The target is NADH-quinone oxidoreductase subunit C from Methanomicrobiales: MTRQALSAEQIAVILQKNGPKSIHDVRTEVWAEGLKKTTVASIWLRTTPADLVATLETVIDIDYPHLAVVSGVDTGDAVELLYHMQVFYGIRGAEVNITIAVPVPKKNLVVPTISHLIPGAVYTEREKQEMLGVTVAGIPDPRGLFLPADFPEGVYPWRKDETGITEDMVNHLWASGRPGDRPAPPVKPKEKKVRKPKEPATENAASKETIPAESPASEPAPAPAPDAPDIADVPEPEVNTNGE

The starting design is a helical minibinder of 76 residues: DLFEYLYYYFNSGDKKKFLKVFEKIIKEYKDYNKNLFVFYMAKLFLQKHGKKFSEKERKKLDKLFDKLLKEYKKNR

In silico complex, binder last:
């Protein structure tokens, strides 16, 4: 029907009225951003894993959102997932950002998939499973996406507890790349890298194998991930990441 | 997402682009644990793709990793 834009405050009222009772910590902000002072409107809210889908359905009843990304952070007792989306996307001056924050307790690291409502969520959901150890229940494709096959099981790189990457893990790899450097600590009495032995002769063979270095204009091959975010999904190389 | 590029170049073995993304992540992110992961991936990259590197390149990469890790610990 007619798609009629609503203000962030109107949307926040609707979400609290029509959404699950667990919705809380609702905040709205409106500010001018950028060189053209474009108005930016945002809503932040928190809910539970059990109510995530119903919360999203309430958003969909207002306007089907554009999901930008799901981010996640280890907050100590929980992994908090943040579902970043926009409603009224593409309507000049009407776009409203919505962040649904879902703290998932570490005692039960399970959250439902939203992929049945937003199919494009699957990739970012698979990433959270790999990097934070959250189980996304009902995800259509639970396979690992990014970590290499020989990555240690039970290690979740973005965790801040004992299941994350530790300095000992990094230090152990430190030595294994060069057999002569058995777990040598990094601290050495300063050394002048003057005539270091990097004598060129050894490298005259430079890359015989890989080539000339980058002969491959490469096509970073056919992505490892089937729906790899090749060009389509990756905005452009190094856009400034907002650093989540 | 820089991490998607990191994963991509890790798997393709493109050392130049991998290292470029690695350094960009280290400079831009302040999360100590995520940066430990990036160092782990860089060392693993060298381990798995090191045969494509000359001995001079490997020594240079080892020094780079040592320097960056030390600097990162100081800014923790």

The site combines a target loop rich in aromatics and prolines, including P148, F151 and P157, with a helical stretch carrying V170, L173 and W174. The binder's third helix lies across both, presenting F37, Y40 and K43, while its first and fourth helices add flanking contacts. Nothing here is measured experimentally: structures and binding effects alike are computational predictions. Each design is made from the current lead, the best so far, which begins as the starting sequence.

The K52R/D62E design is compared with the current lead, and its predicted binding is judged about equivalent. Binder loop position 52 makes no lasting contact as lysine or arginine. In the fourth helix, position 62 trades a salt bridge with target R178 for packing against W174, possibly an even exchange. Neither mutation is kept.

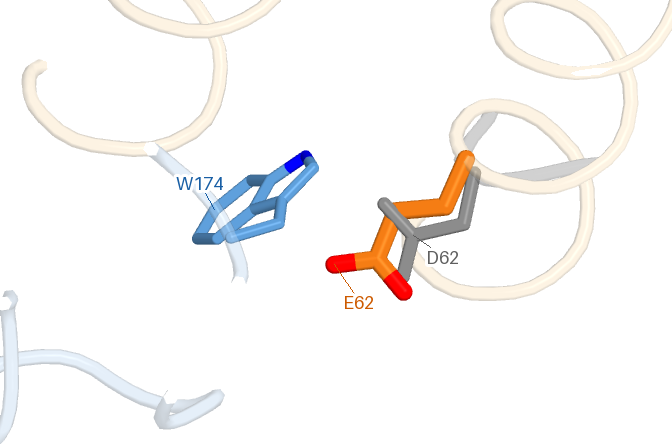
D62E near target W174, with the old binder laid onto the new pose; the old side chain is gray, the new one orange and target residues blue. The close-ups each come from a single predicted structure, whose polar contacts are dashed; the text counts only contacts that most of the models share.

As for F37I/K43W, the binder ends up with worse predicted binding, and the pair is dropped. Binder F37 had nestled among target L147, F151, P157 and I165, while K43 lay against L173 and W174. The variant cannot be placed reliably, so the cause could be the lost ring at 37, the added bulk at 43, or both.

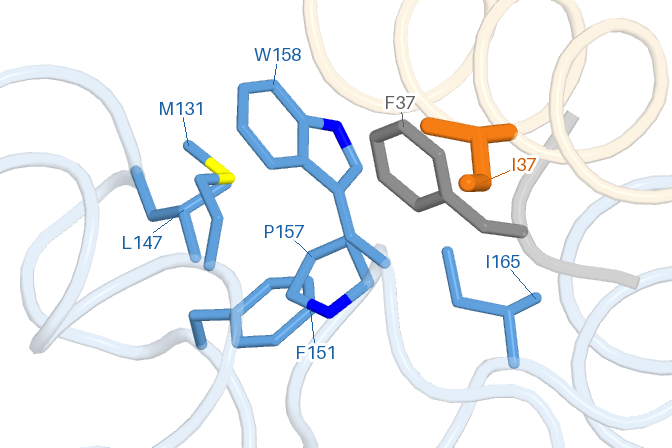
F37I with target L147, F151, P157 and I165.

The Y8L/K43M design should, by prediction, bind about as well as the current lead. In the binder's first helix, position 8 goes from no stable contact to grazing target I231. M43 touches target L173 and W174 as lysine did, suggesting that this spot has no need of a positive charge. The lead is unchanged.

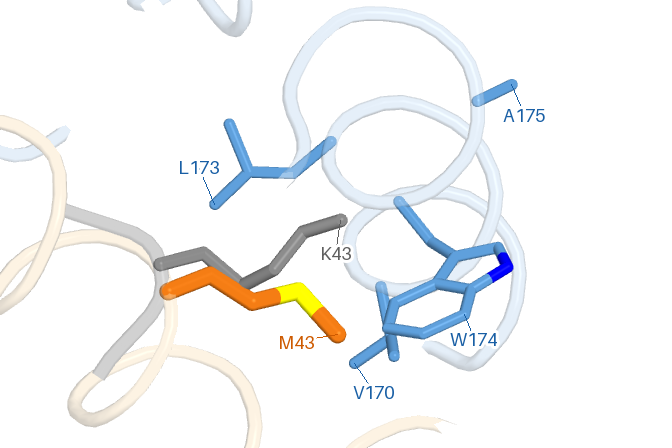
K43M beside target L173 and W174.

The predicted affinity of F37R/K52Q trails far behind that of the current lead, and both mutations are discarded. No trustworthy pose emerges. Since binder K52 had no regular partner, the likelier culprit is the charged arginine replacing F37 in its greasy cluster, though the pairing prevents a firm assignment.

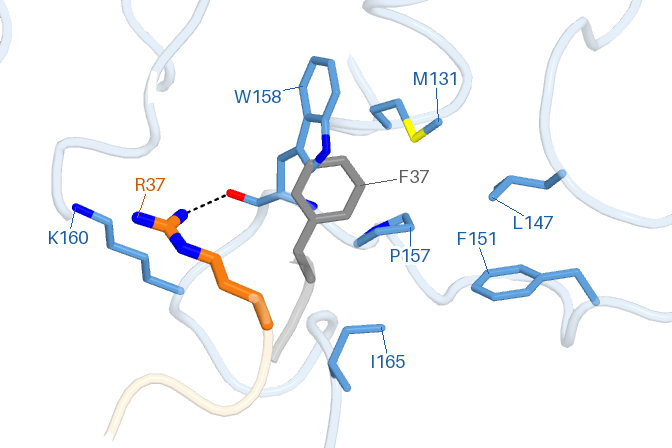
F37R with target L147, F151, P157 and I165.

Per the model, binding after K43A/L46N moves upward. Both positions are in the binder's third helix. Alanine keeps the contacts with target L173 and W174, and N46 hydrogen bonds to the backbone of target G177, where leucine had no steady partner. The binder shifts, bringing its F53 and L61 onto target W174 and its F65 onto V170, while giving up polar bonds to E167. A smaller residue at 43 may let the binder close around the tryptophan, but neither mutation can claim the gain alone. This becomes the current lead.

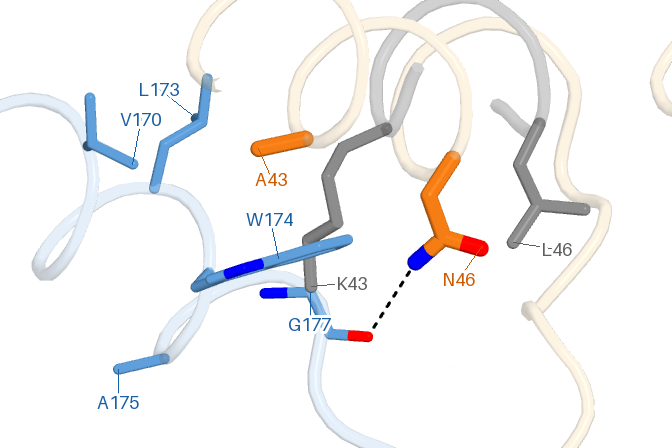
K43A/L46N with target L173, W174 and G177.

Set against that new lead, E4Y is judged better in computed binding. The glutamate in the binder's first helix only brushed target F146, and the tyrosine has no consistent contact, so local interactions don't explain the gain. It may come from an accompanying shift, which puts binder F37 against target M131, and binder N46 and D62 against W174. E4Y is carried forward.

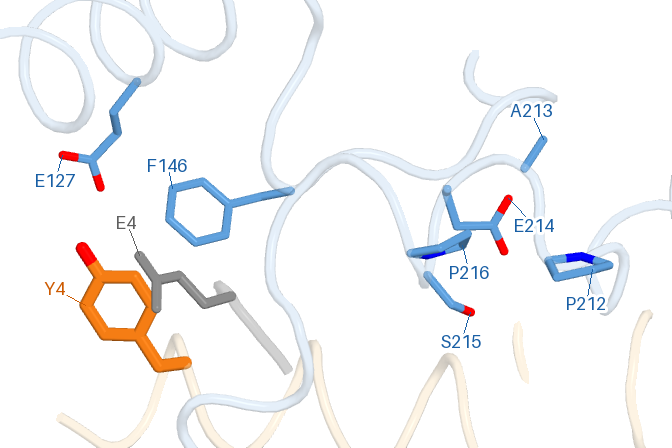
E4Y with target E127, F146 and the stretch from P212 to P216.

With Y29L, the binder is predicted to end up binding about as well as before. This binder loop residue loses its contact with target P237, apparently a dispensable one outside the main site. The lead keeps its tyrosine.

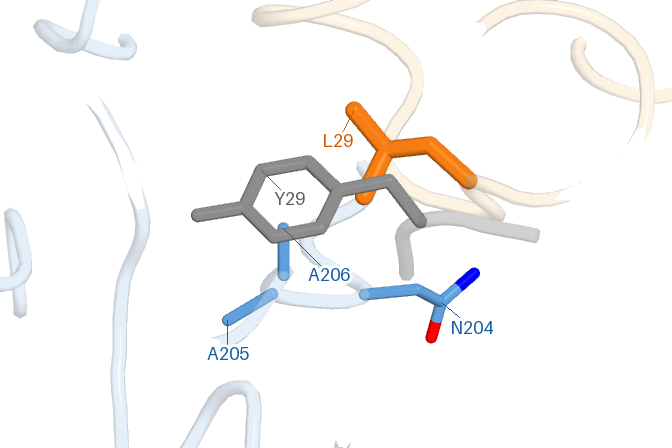
Y29L with target N204, A205 and A206, the old binder laid onto the new pose.

The A43P/N46D design is expected to bind far less tightly than the current lead. Proline still meets target L173 and W174, but aspartate loses the asparagine's contact with W174. Proline lacks the backbone NH that helical hydrogen bonding needs and may distort the third helix, while a negative charge at 46 may carry its own cost. Both are rejected.

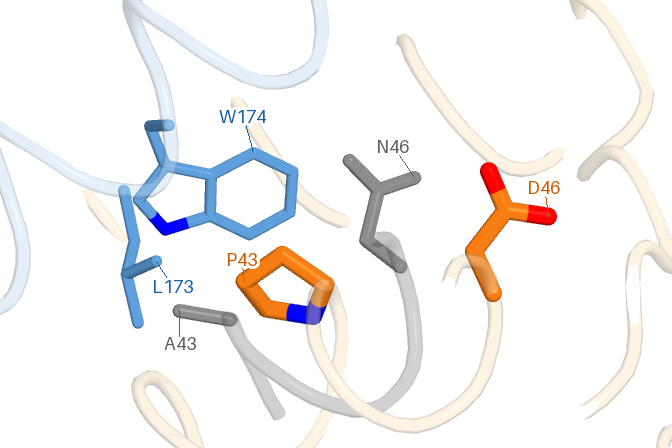
A43P/N46D with target L173 and W174, the old binder overlaid on the new pose.

The modelled affinity of L2W/K24I roughly equals that of the current lead. Position 2, in the binder's first helix, moves from target P237 to V234, and position 24, in the second, skims V234 before and after. Offering more hydrophobic surface to this proline-rich, acidic end of the target seems to buy little, and neither mutation stays.

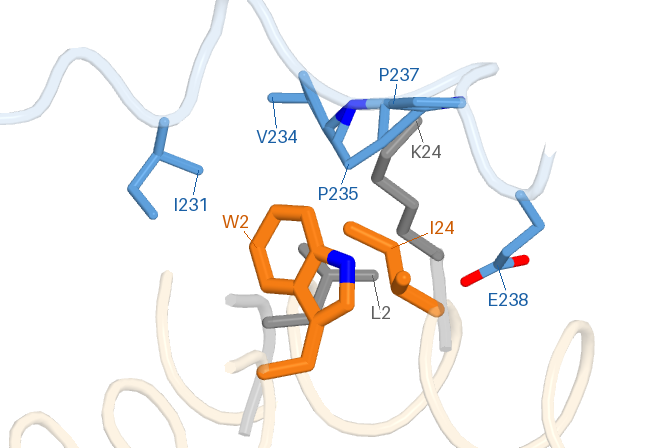
L2W/K24I near target I231, V234 and P237.

After F10R, computed binding moves downward. The phenylalanine in the binder's first helix rested on target P148, which arginine only grazes. Binder M41 also loses P148, and N46 and D62 come away from target W174. Aromatic faces sit well against proline rings, and a flexible, charged chain is probably a poor substitute. The mutation is dropped.

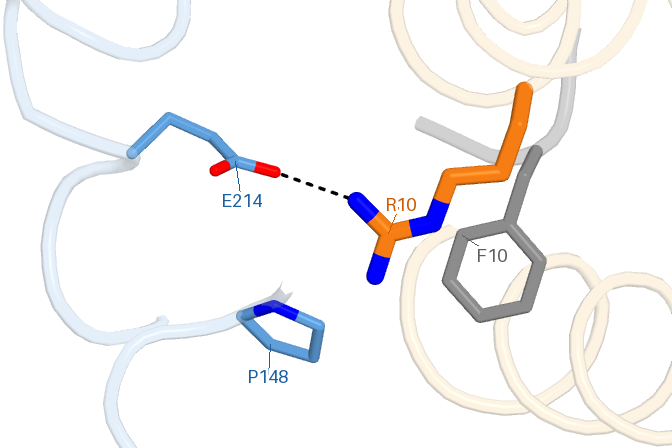
F10R with target P148 and E214.

The Y40I design is weighed against the current lead, and its predicted binding is judged far worse. Binder Y40 spanned both halves of the site, touching target F151, P152, I165, M169, V170 and L173. The variant has no dependable pose, but a short, branched isoleucine presumably cannot fill the ring's space. Y40 stays.

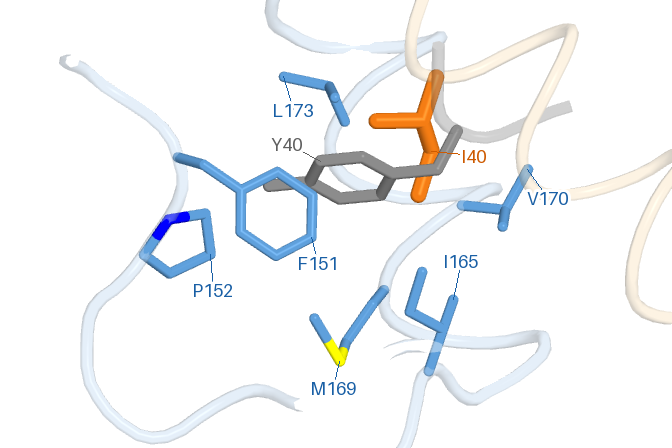
Y40I laid onto the earlier design's pose, among target F151, P152, I165, M169, V170 and L173.

As for L44M/L61I, the binder ends up binding better in the model. In its third helix, M44 keeps leucine's contacts with target P148 and L173 and adds D150 and F151, plausibly through its longer, more flexible reach. In the fourth helix, I61 sits against target W174 as leucine did. Binder K48 also gains a salt bridge to target D150, and Q47 a hydrogen bond to S176. The new contacts point toward M44, but the mutations are not tested apart, and both join the lead.

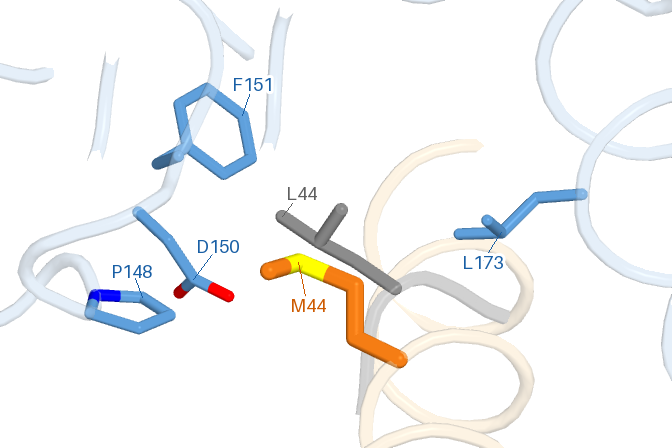
L44M with target P148, D150, F151 and L173.

The N46E design is predicted to bind less tightly than the current lead and is not kept. Asparagine lay against target W174, whereas glutamate hardly touches it, and the bridge from binder K48 to target D150 disappears. Together with the earlier aspartate design, this suggests that negative charge is unwelcome at 46.

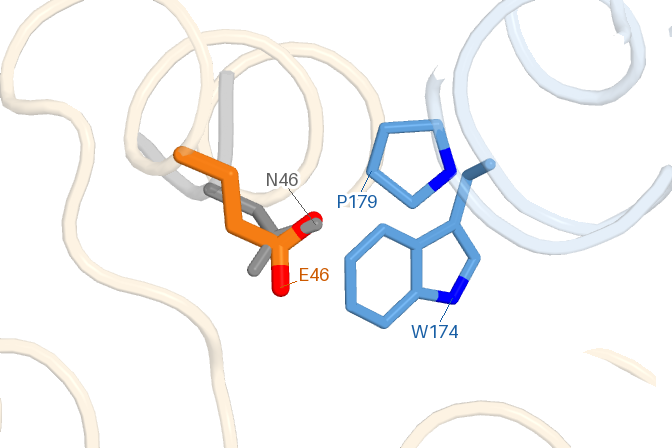
N46E with target W174 and P179, the old binder laid onto the new pose.

The computed affinity of N33R/R58Y about matches that of the current lead. In the binder's third helix, R33 replaces glancing contacts with packing on target K160 and a hydrogen bond to the I165 backbone. In the fourth, Y58 keeps arginine's contact with target W174, adds hydrogen bonds to it, and reaches G177, R178 and P179. Losing the salt bridge between binder D62 and target R178 may offset this, but the contacts don't clearly explain the tie. The lead stands.

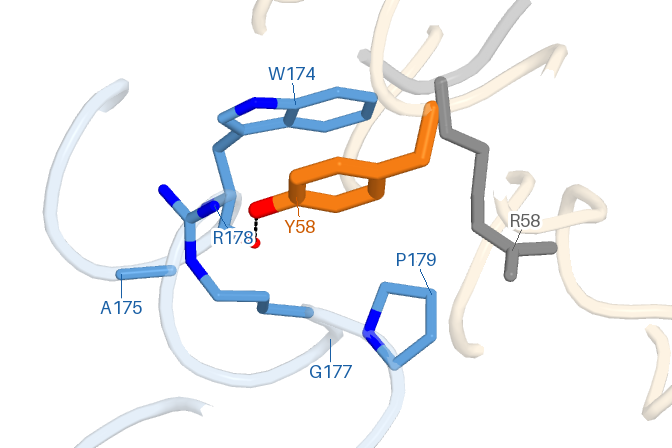
R58Y with target W174, G177, R178 and P179.

Per the model, F10Y/Q47H moves binding upward. Binder Y10 preserves the ring against target P148 and adds a hydrogen bond to D150, consistent with the aromatic preference suggested by F10R. In the third helix, H47 gives up glutamine's bond to target S176, but hydrogen bonds to the backbone of W174 as well as L173, and rests against G177. Binder Y40 also gains a bond to the target's G180 backbone. Either mutation could be responsible, and both are carried forward.

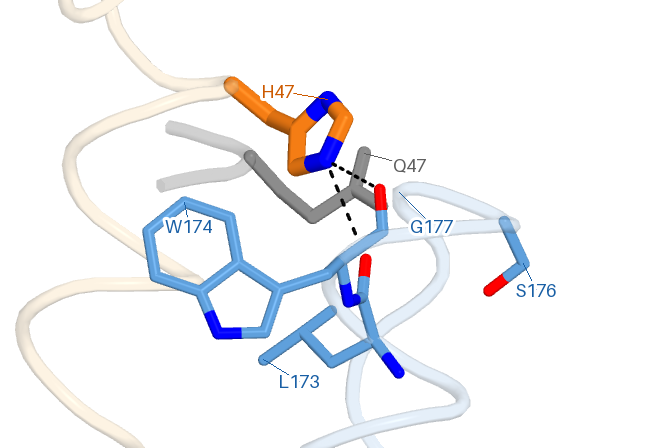
Q47H with target L173, W174, S176 and G177.

Y29L is tried again on this updated lead, and its predicted binding is judged about equivalent. Neither tyrosine nor leucine in this binder loop holds a contact with the target, which fits the lack of effect. It is left out.

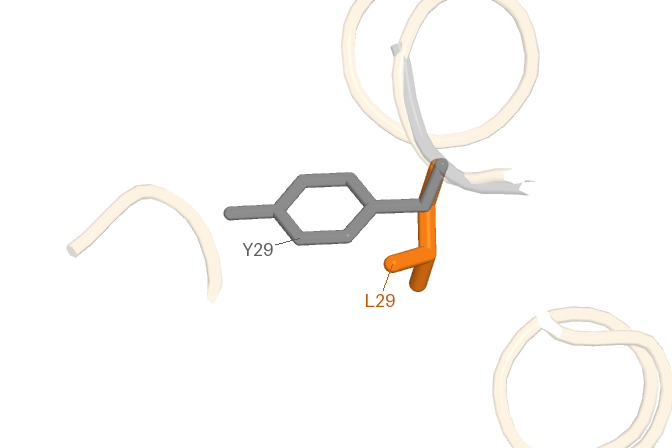
Y29L with the old binder laid onto the new pose and no target residue close enough to draw.

The best design overall carries E4Y/F10Y/K43A/L44M/L46N/Q47H/L61I. It has a confidently modelled interface and is predicted to bind far better than the start.

Its sequence is: DLFYYLYYYYNSGDKKKFLKVFEKIIKEYKDYNKNLFVFYMAAMFNHKHGKKFSEKERKKIDKLFDKLLKEYKKNR

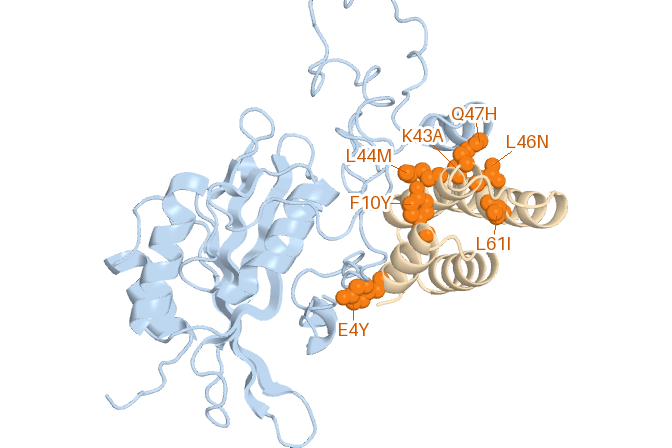
The final complex, with the target pale blue, the binder pale orange and side chains that differ from the start as orange spheres.

Against this target, the predictions favor a hydrophobic face on the binder's third helix: aromatic F37 against target L147, F151 and P157, with the large ring of Y40 and the flexible M44 spanning from F151 to L173. Around target W174, they favor a small, helix-friendly alanine at binder position 43 paired with a neutral asparagine at 46, supported by hydrophobic F53 and I61. At the rim, the preferred design uses binder Y10 to cover target P148 and bond to D150, K48 to pair with that same aspartate, and H47 to bond to the target backbone. Tyrosine at binder position 4 is also favored, without an evident contact to explain it.

The predictions argue against trading the binder's rings at 10, 40 and probably 37 for charged or smaller branched side chains, against acidic residues at 46, and probably against proline at 43. The substitutions tried at peripheral positions 2, 8, 24 and 29 make little difference, and extra contacts alone do not guarantee better predicted binding.